The target is riboflavin synthase from Actinomycetota.

Target sequence: MFTGIIEELGEIVSFEPNGEAWRLTVRGPLAVSDASHGDSIAVNGLCLTVVDQTADAFTADVMQVSVDMSTLGDRRAGDRVNLERAAAVGDRLGGHIVQGHIDGTATVLAITEGDGQRTVRCSLDDEHARLVTTKGSIAVDGISLTVSGISEAGAAEQWFEVSLIPETLASTTLGFRAVGDRVNIETDIVARHVERMLQVEATR

Starting binder sequence: GVERMFELNAIFEQFVTPLQARRVRRRLRELVAAGEDDLAIEVFKTAAYIVYDRLRSQGDPALERFMAEVDEFLQ

Predicted structure:
Amino acid sequence: MFTGIIEELGEIVSFEPNGEAWRLTVRGPLAVSDASHGDSIAVNGLCLTVVDQTADAFTADVMQVSVDMSTLGDRRAGDRVNLERAAAVGDRLGGHIVQGHIDGTATVLAITEGDGQRTVRCSLDDEHARLVTTKGSIAVDGISLTVSGISEAGAAEQWFEVSLIPETLASTTLGFRAVGDRVNIETDIVARHVERMLQVEATR
Amino acid sequence: GVERMFELNAIFEQFVTPLQARRVRRRLRELVAAGEDDLAIEVFKTAAYIVYDRLRSQGDPALERFMAEVDEFLQ
């Protein structure tokens, strides 16, 4: 379980096929500082299990389906990634509840600067649109963010917007994503629960 | 507080079916009974905004007034 408060910008050391899966090695001195085999670390919001580590890096095995569902297939050695260690029982929860289970990807459609912050508009697949709400929470590349704008229901092109303060830009991947880049998204577990309560009468 | 949340939830029920209203109300009551007041408010907020985002194109003044009250409560 994660909070979507990014602790470290790590770096991919290698990402290579390993049998039917993939082996990912990530440099993250903070993330590995208290890591053990079997611990969970989120990489751009994708929950991965540590299978090996050094003083400053960890290695995880990644299933092909996780690569297909996420932006990990776009990554290569040298790329920077958001890192968050799994929350311990009893930790304070900043952000919101983030499982580290990627629901899919979005494309950055527009970036607007103003008033000391950056607004990023992202595409939104129809299957996720009913789970993303104005002032709701969403994880983008594992970052807990508040939705500042959303497309109208039934629009041909669905989108959401988030507004980013300078600290988020300086400390995470969203400081260097550009228009056309893909990002991981995870919809809010509370929104999924509420949608389920409403869905039996979805015909109105 | 949760007392204000329940007042607003009674208004929210005008915008959903009777079954949806019963499910949301029951869940809010369960969370409050379990001492999870902050989570109850989050569930209510989320339900209100899901319904609002679906219906806002209809231009219903009652819906807009309701959401203004929700926004005030959440501050």

All structures and effects on binding described here are a model's estimates, presumably reasonable ones, and none has been measured.

What does I50M, in the binder's helix 3, do to binding?

Prediction: The mutant is predicted to bind more tightly and becomes the parent sequence. I50 touches target T133, V194 and L198. M50 keeps these and adds A191 and E195, probably because its longer, flexible side chain reaches farther along the target helix.

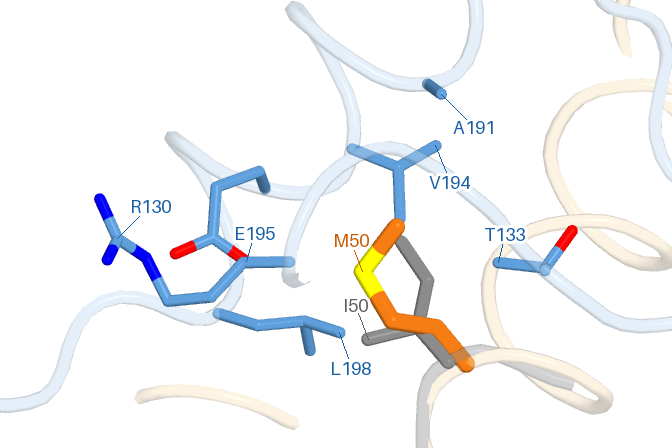
I50M near target T133, A191, V194, E195 and L198, with the old side chain gray, the new one orange and target residues blue. Here and below, any dashes link polar atoms that lie close in one sampled model; the text counts only contacts that most of the models share.

How does the helix 3 pair E42K and T46I fare?

Prediction: Predicted affinity is essentially unchanged, so the parent sequence stays. K42 turns a like-charge pairing with target D188 into a salt bridge, and I46 adds target V190 to its contacts with A191 and V194. However, binder R54 loses its salt bridge to target E195, which may offset the gains.

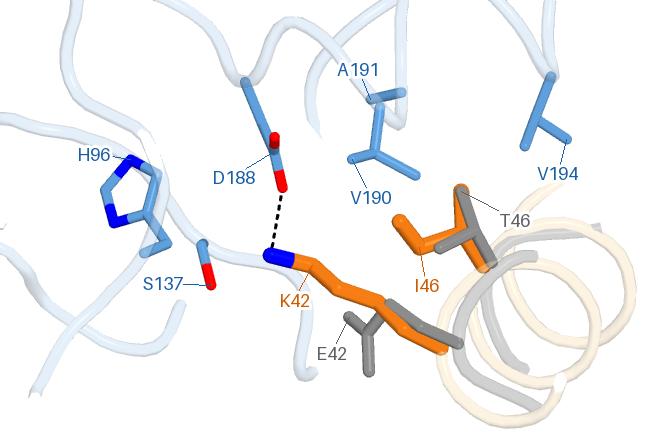
E42K and T46I near target D188, V190, A191 and V194.

What follows from R27S in helix 2 with T46V in helix 3?

Prediction: Predicted binding is stronger, and both substitutions join the parent sequence. S27 keeps the contact with target M197 and adds a hydrogen bond to H193. V46 replaces a hydroxyl with a methyl and meets target V190 as well as A191 and V194, a plausible match for this nonpolar patch. Either substitution could be responsible.

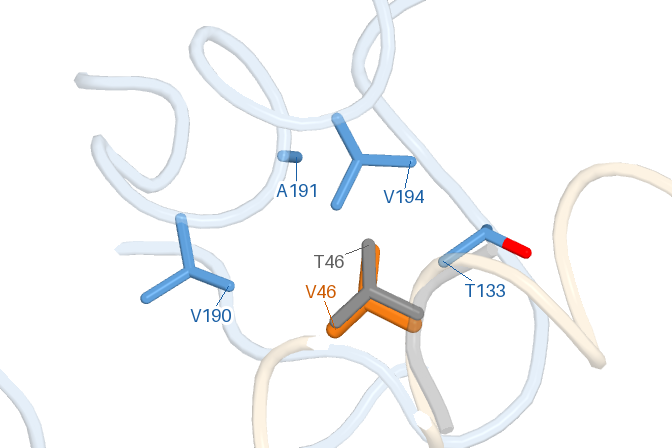
T46V near target V190, A191 and V194.

What about V24I in helix 2 with K45L in helix 3?

Prediction: Predicted affinity decreases, and neither is kept. I24 touches target L198 in addition to M197, but leucine cannot make K45's hydrogen bond to the backbone of target K135. That loss is a likely cause, though this pair cannot establish it.

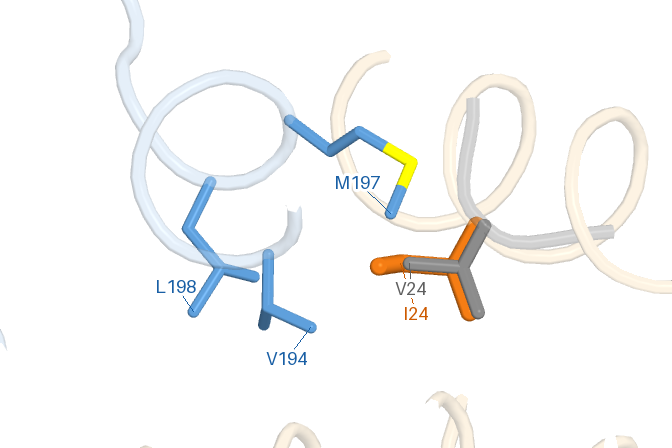
V24I near target M197 and L198.

How do R54K and R56E, both in helix 3, compare with the parent sequence?

Prediction: The mutant is inferior by the score and is dropped. R54 hydrogen-bonds to the backbone of target R130 and forms a salt bridge with E195, while R56 pairs with target E152. Neither replacement holds a lasting contact. Lysine may lack the necessary reach, and glutamate has the wrong charge for E152.

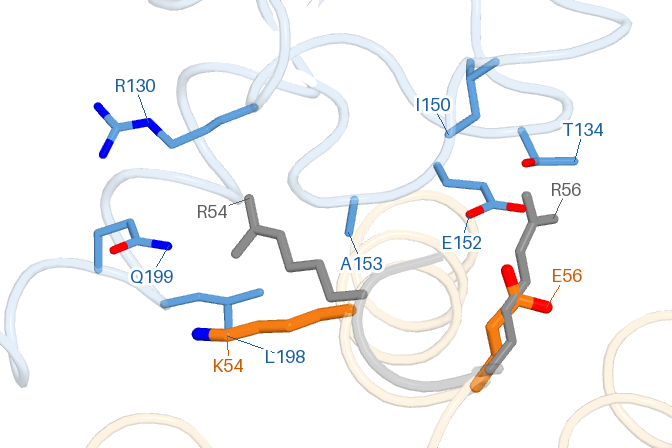
R54K and R56E near target R130 and E152.

What happens with K45S in helix 3?

Prediction: Predicted binding is much weaker, so K45 stays. The model cannot place this mutant on the target with confidence, leaving its contacts unknown. Serine is presumably too short to reach the backbone of target K135.

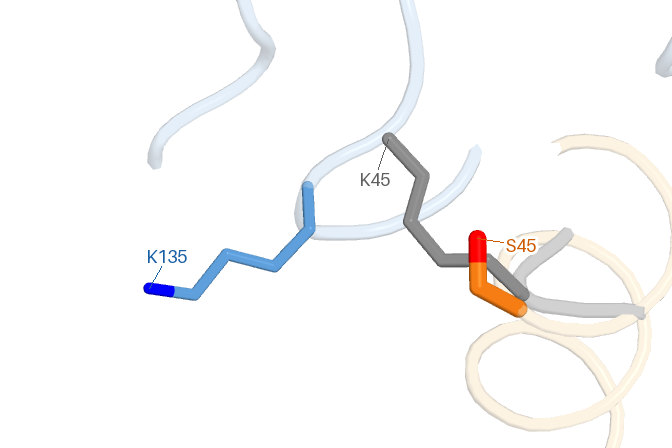
K45S near target K135, with the mutant overlaid on the parent sequence's pose.

What is the effect of Q20A in helix 2 with V43L in helix 3?

Prediction: Predicted affinity decreases sharply, and both are discarded. A20 still touches target L198 but lacks glutamine's hydrogen bond to its backbone. L43 shifts from target H193 to V194 and M197. The bonds from binder S27 to target H193 and binder R54 to target E195 also disappear, suggesting a wider disturbance that either substitution could cause.

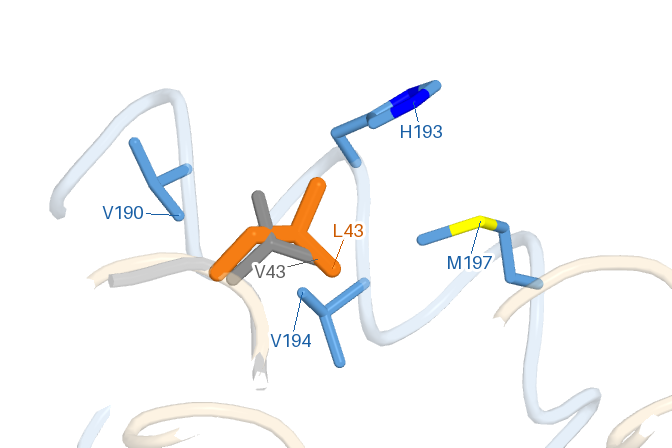
V43L near target H193, V194 and M197.

How does L55K in helix 3 affect binding?

Prediction: This mutant is superior by the score and becomes the parent sequence. Neither residue makes a persistent contact with the target, so the contacts do not explain the gain. Lysine might simply suit this part of the binder better.

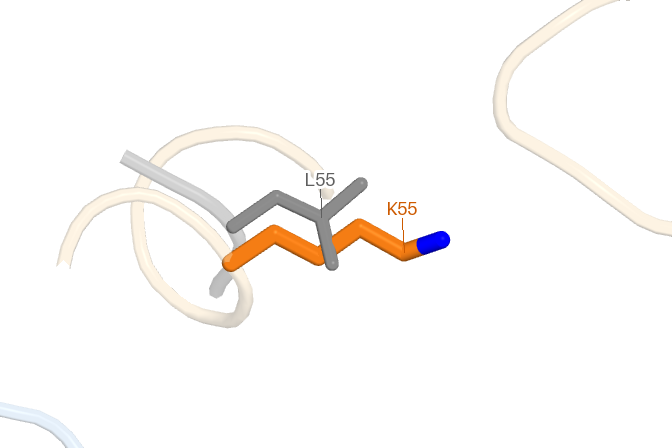
L55K, with no target residue close enough to show.

What does K45L in helix 3 do on its own?

Prediction: The mutant is predicted to bind more weakly and is set aside. K45 lies against target K135 and hydrogen-bonds to its backbone, whereas L45 does neither. Binder L74 picks up a contact with K135, apparently too little to compensate.

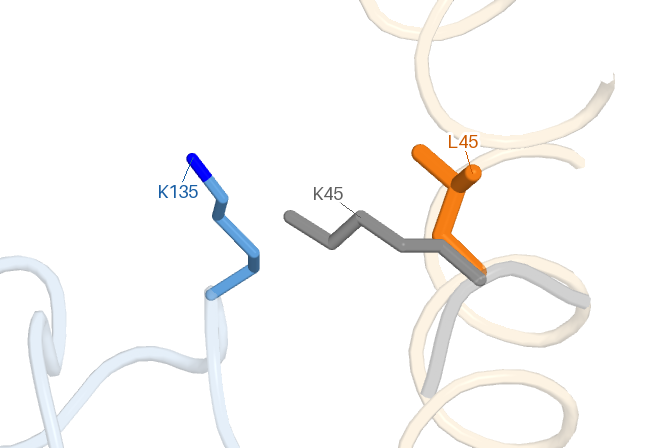
K45L near target K135.

How does the helix 2 pair R23W and V24Y fare?

Prediction: Predicted binding is far weaker, and the parent sequence stands. R23 touches target M197 and hydrogen-bonds to the backbones of M197 and Q199. W23 exchanges all this for contact with target V200, while Y24 touches M197 as valine does. The lost bonds or the added bulk could be to blame.

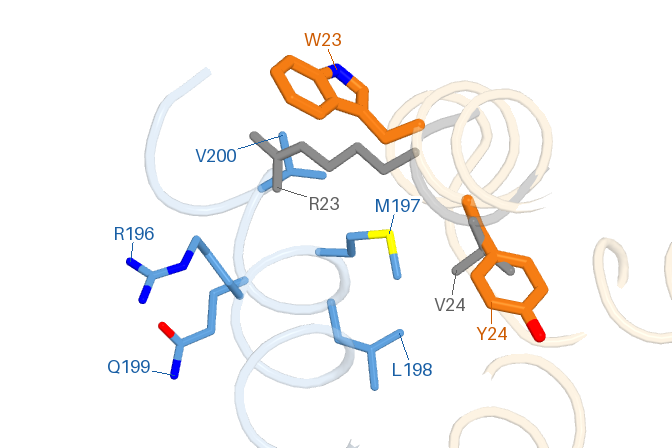
R23W and V24Y near target M197, Q199 and V200.

What if V46T and M50I restore two starting residues in helix 3?

Prediction: Predicted affinity decreases greatly, so V46 and M50 remain. I50 gives up target A191 and E195, and binder R54 loses its bond to the backbone of target R130. T46 has the same partners as valine, target V190, A191 and V194, but its hydroxyl may be poorly suited to them.

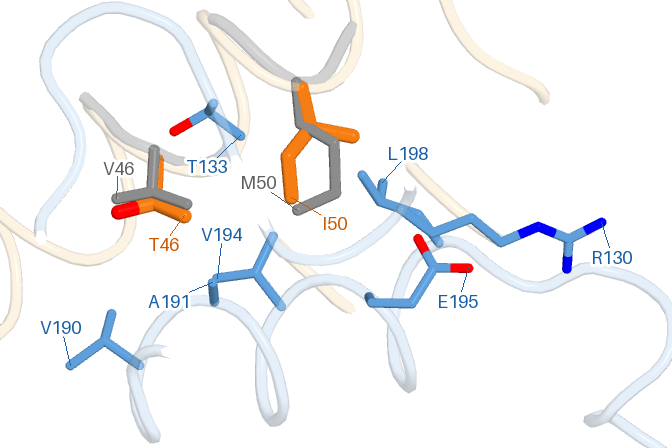
V46T and M50I near target V190, A191, V194 and E195.

What does V46L in helix 3 do?

Prediction: The mutant is about level by the score and is not adopted. Leucine meets the same target residues, V190, A191 and V194, while other contacts come and go. The patch seems to tolerate a larger aliphatic side chain without rewarding it.

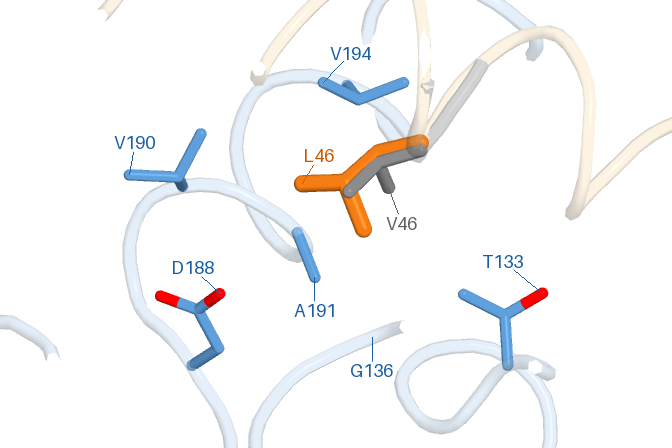
V46L near target V190, A191 and V194.

What follows from Y49H and D53F in helix 3?

Prediction: The mutant is predicted to bind much more weakly, and neither substitution is retained. H49 keeps target K135 but loses T134. D53 hydrogen-bonds to target T134, including its backbone, and touches I150, whereas F53 only rests against I150, E152 and A153. Both substitutions thus abandon T134, which may explain the decline.

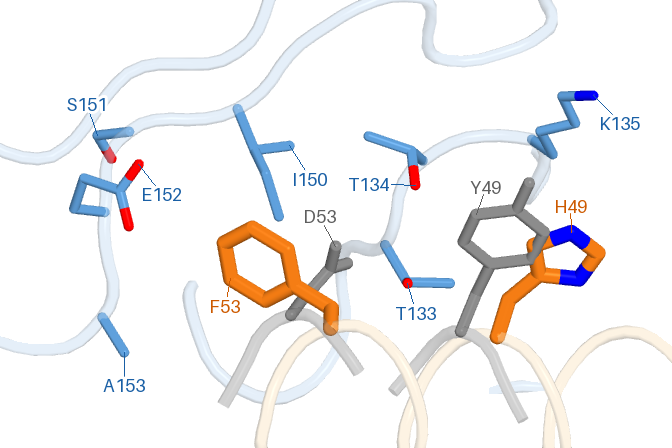
Y49H and D53F near target T134, K135, I150, E152 and A153.

What about K45Y and S57K in helix 3?

Prediction: Predicted binding is weaker, and the parent sequence is retained. K57 makes fuller contact with target E152, which serine only grazes. Y45 lies against target K135 without the backbone hydrogen bond. This fits the other substitutions at 45, although the effect of S57K is not isolated.

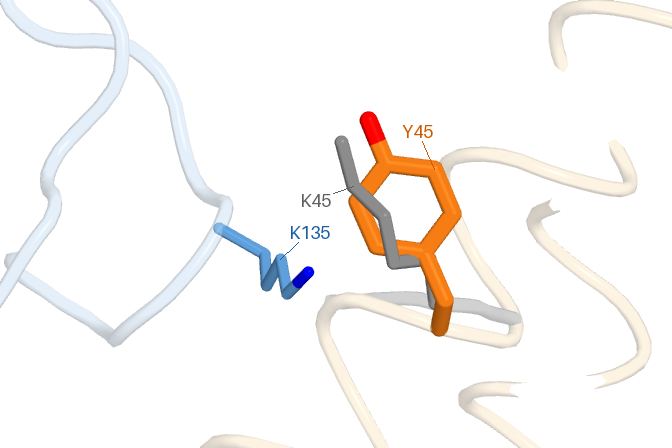
K45Y near target K135.

How does D38F in helix 3 fare?

Prediction: Predicted affinity hardly moves, and D38 stays. Neither aspartate nor phenylalanine engages the target consistently, so the ring seems to have nothing to contribute.

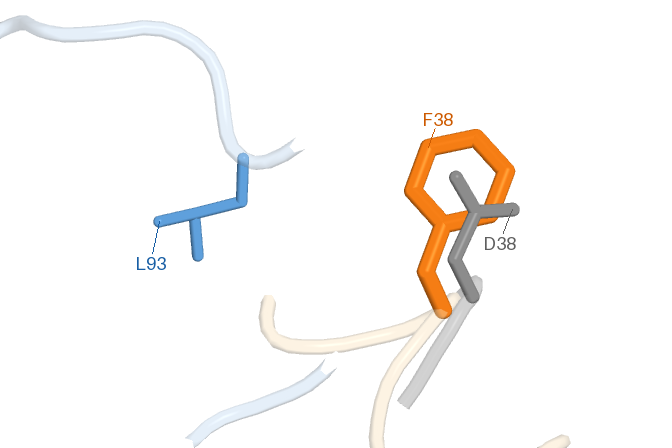
D38F near target L93.

How does D38I, at the same position, compare?

Prediction: Predicted binding is again about the same, and the substitution is not kept. Isoleucine also finds no lasting partner, suggesting that this position lies outside the working interface.

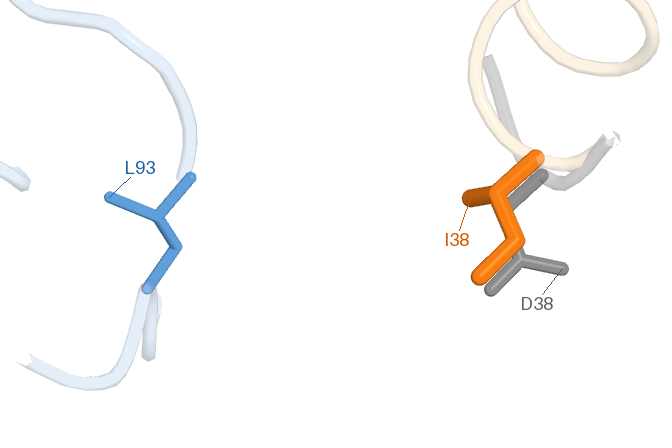
D38I near target L93.

What does M50I in helix 3 do alone?

Prediction: The mutant is inferior by the score, so M50 stays. I50 gains a backbone hydrogen bond with target T133 but loses A191 and E195, and binder R54 again lets go of target R130. The decline is smaller than with V46T included, suggesting that valine at 46 also matters.

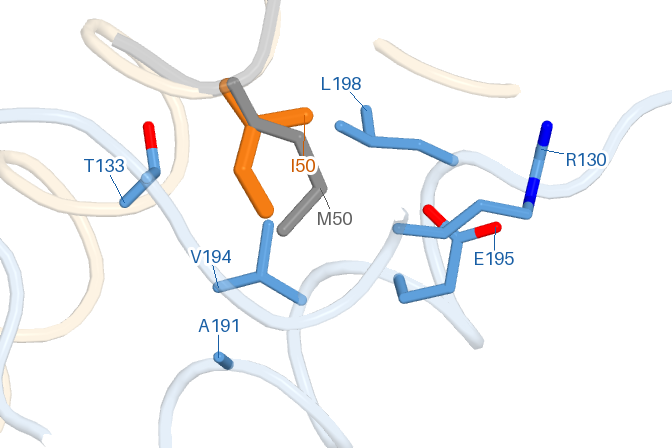
M50I near target T133, A191, V194, E195 and L198.

What is the effect of L39F in helix 3?

Prediction: Predicted affinity is little changed, and the parent sequence is kept. F39 settles against target V190, which leucine only brushes, but this extra contact brings no evident benefit.

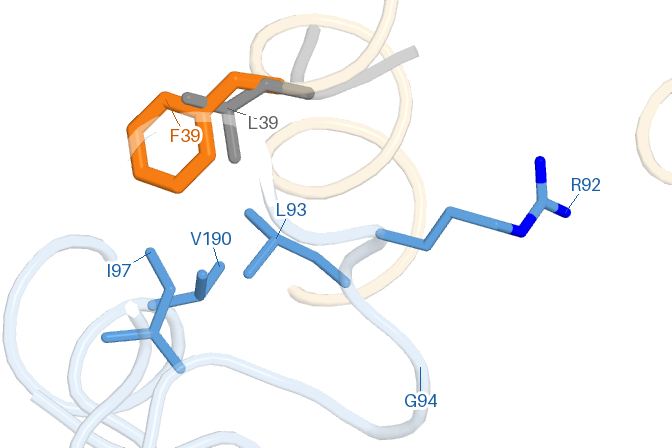
L39F near target L93, I97 and V190.

The best design carries R27S, T46V, M50 in place of I50, and L55K, and is predicted to bind far more tightly than the starting binder, in a confidently modelled pose.

Final binder sequence: GVERMFELNAIFEQFVTPLQARRVRRSLRELVAAGEDDLAIEVFKVAAYMVYDRKRSQGDPALERFMAEVDEFLQ

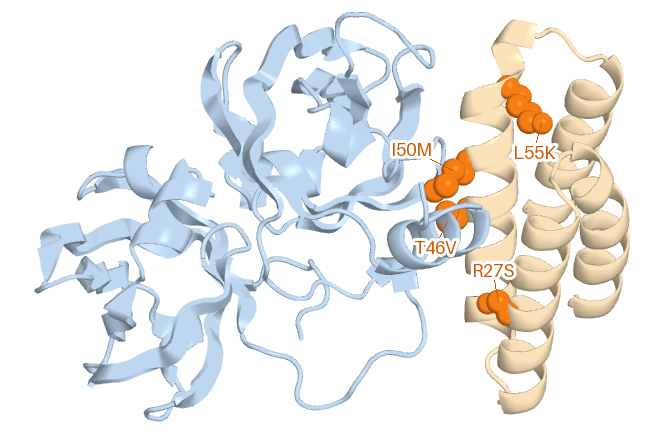
The final complex, with the target pale blue, the binder pale orange and the side chains that differ from the start as orange spheres.

The predictions favor a nonpolar center on binder helix 3, facing target V190, A191, V194 and L198. Methionine suits position 50 better than isoleucine, and valine or leucine appears to suit 46 better than threonine.

Around that center, they favor specific polar contacts. The clearest is binder K45 with the backbone of target K135, since every replacement tried lowers predicted affinity. Evidence from paired substitutions supports keeping binder Y49 and D53 at target T134, binder R54 at target R130 and E195, and binder R56 at target E152. It likewise supports Q20, R23 and S27 in helix 2, which hydrogen-bond to the target between H193 and Q199. Lysine is favored at binder position 55 for reasons the contacts do not reveal.

The predictions argue against trading these hydrogen bonds and salt bridges for nonpolar contact, and they show no gain from larger hydrophobic side chains at binder positions 38, 39 or 46.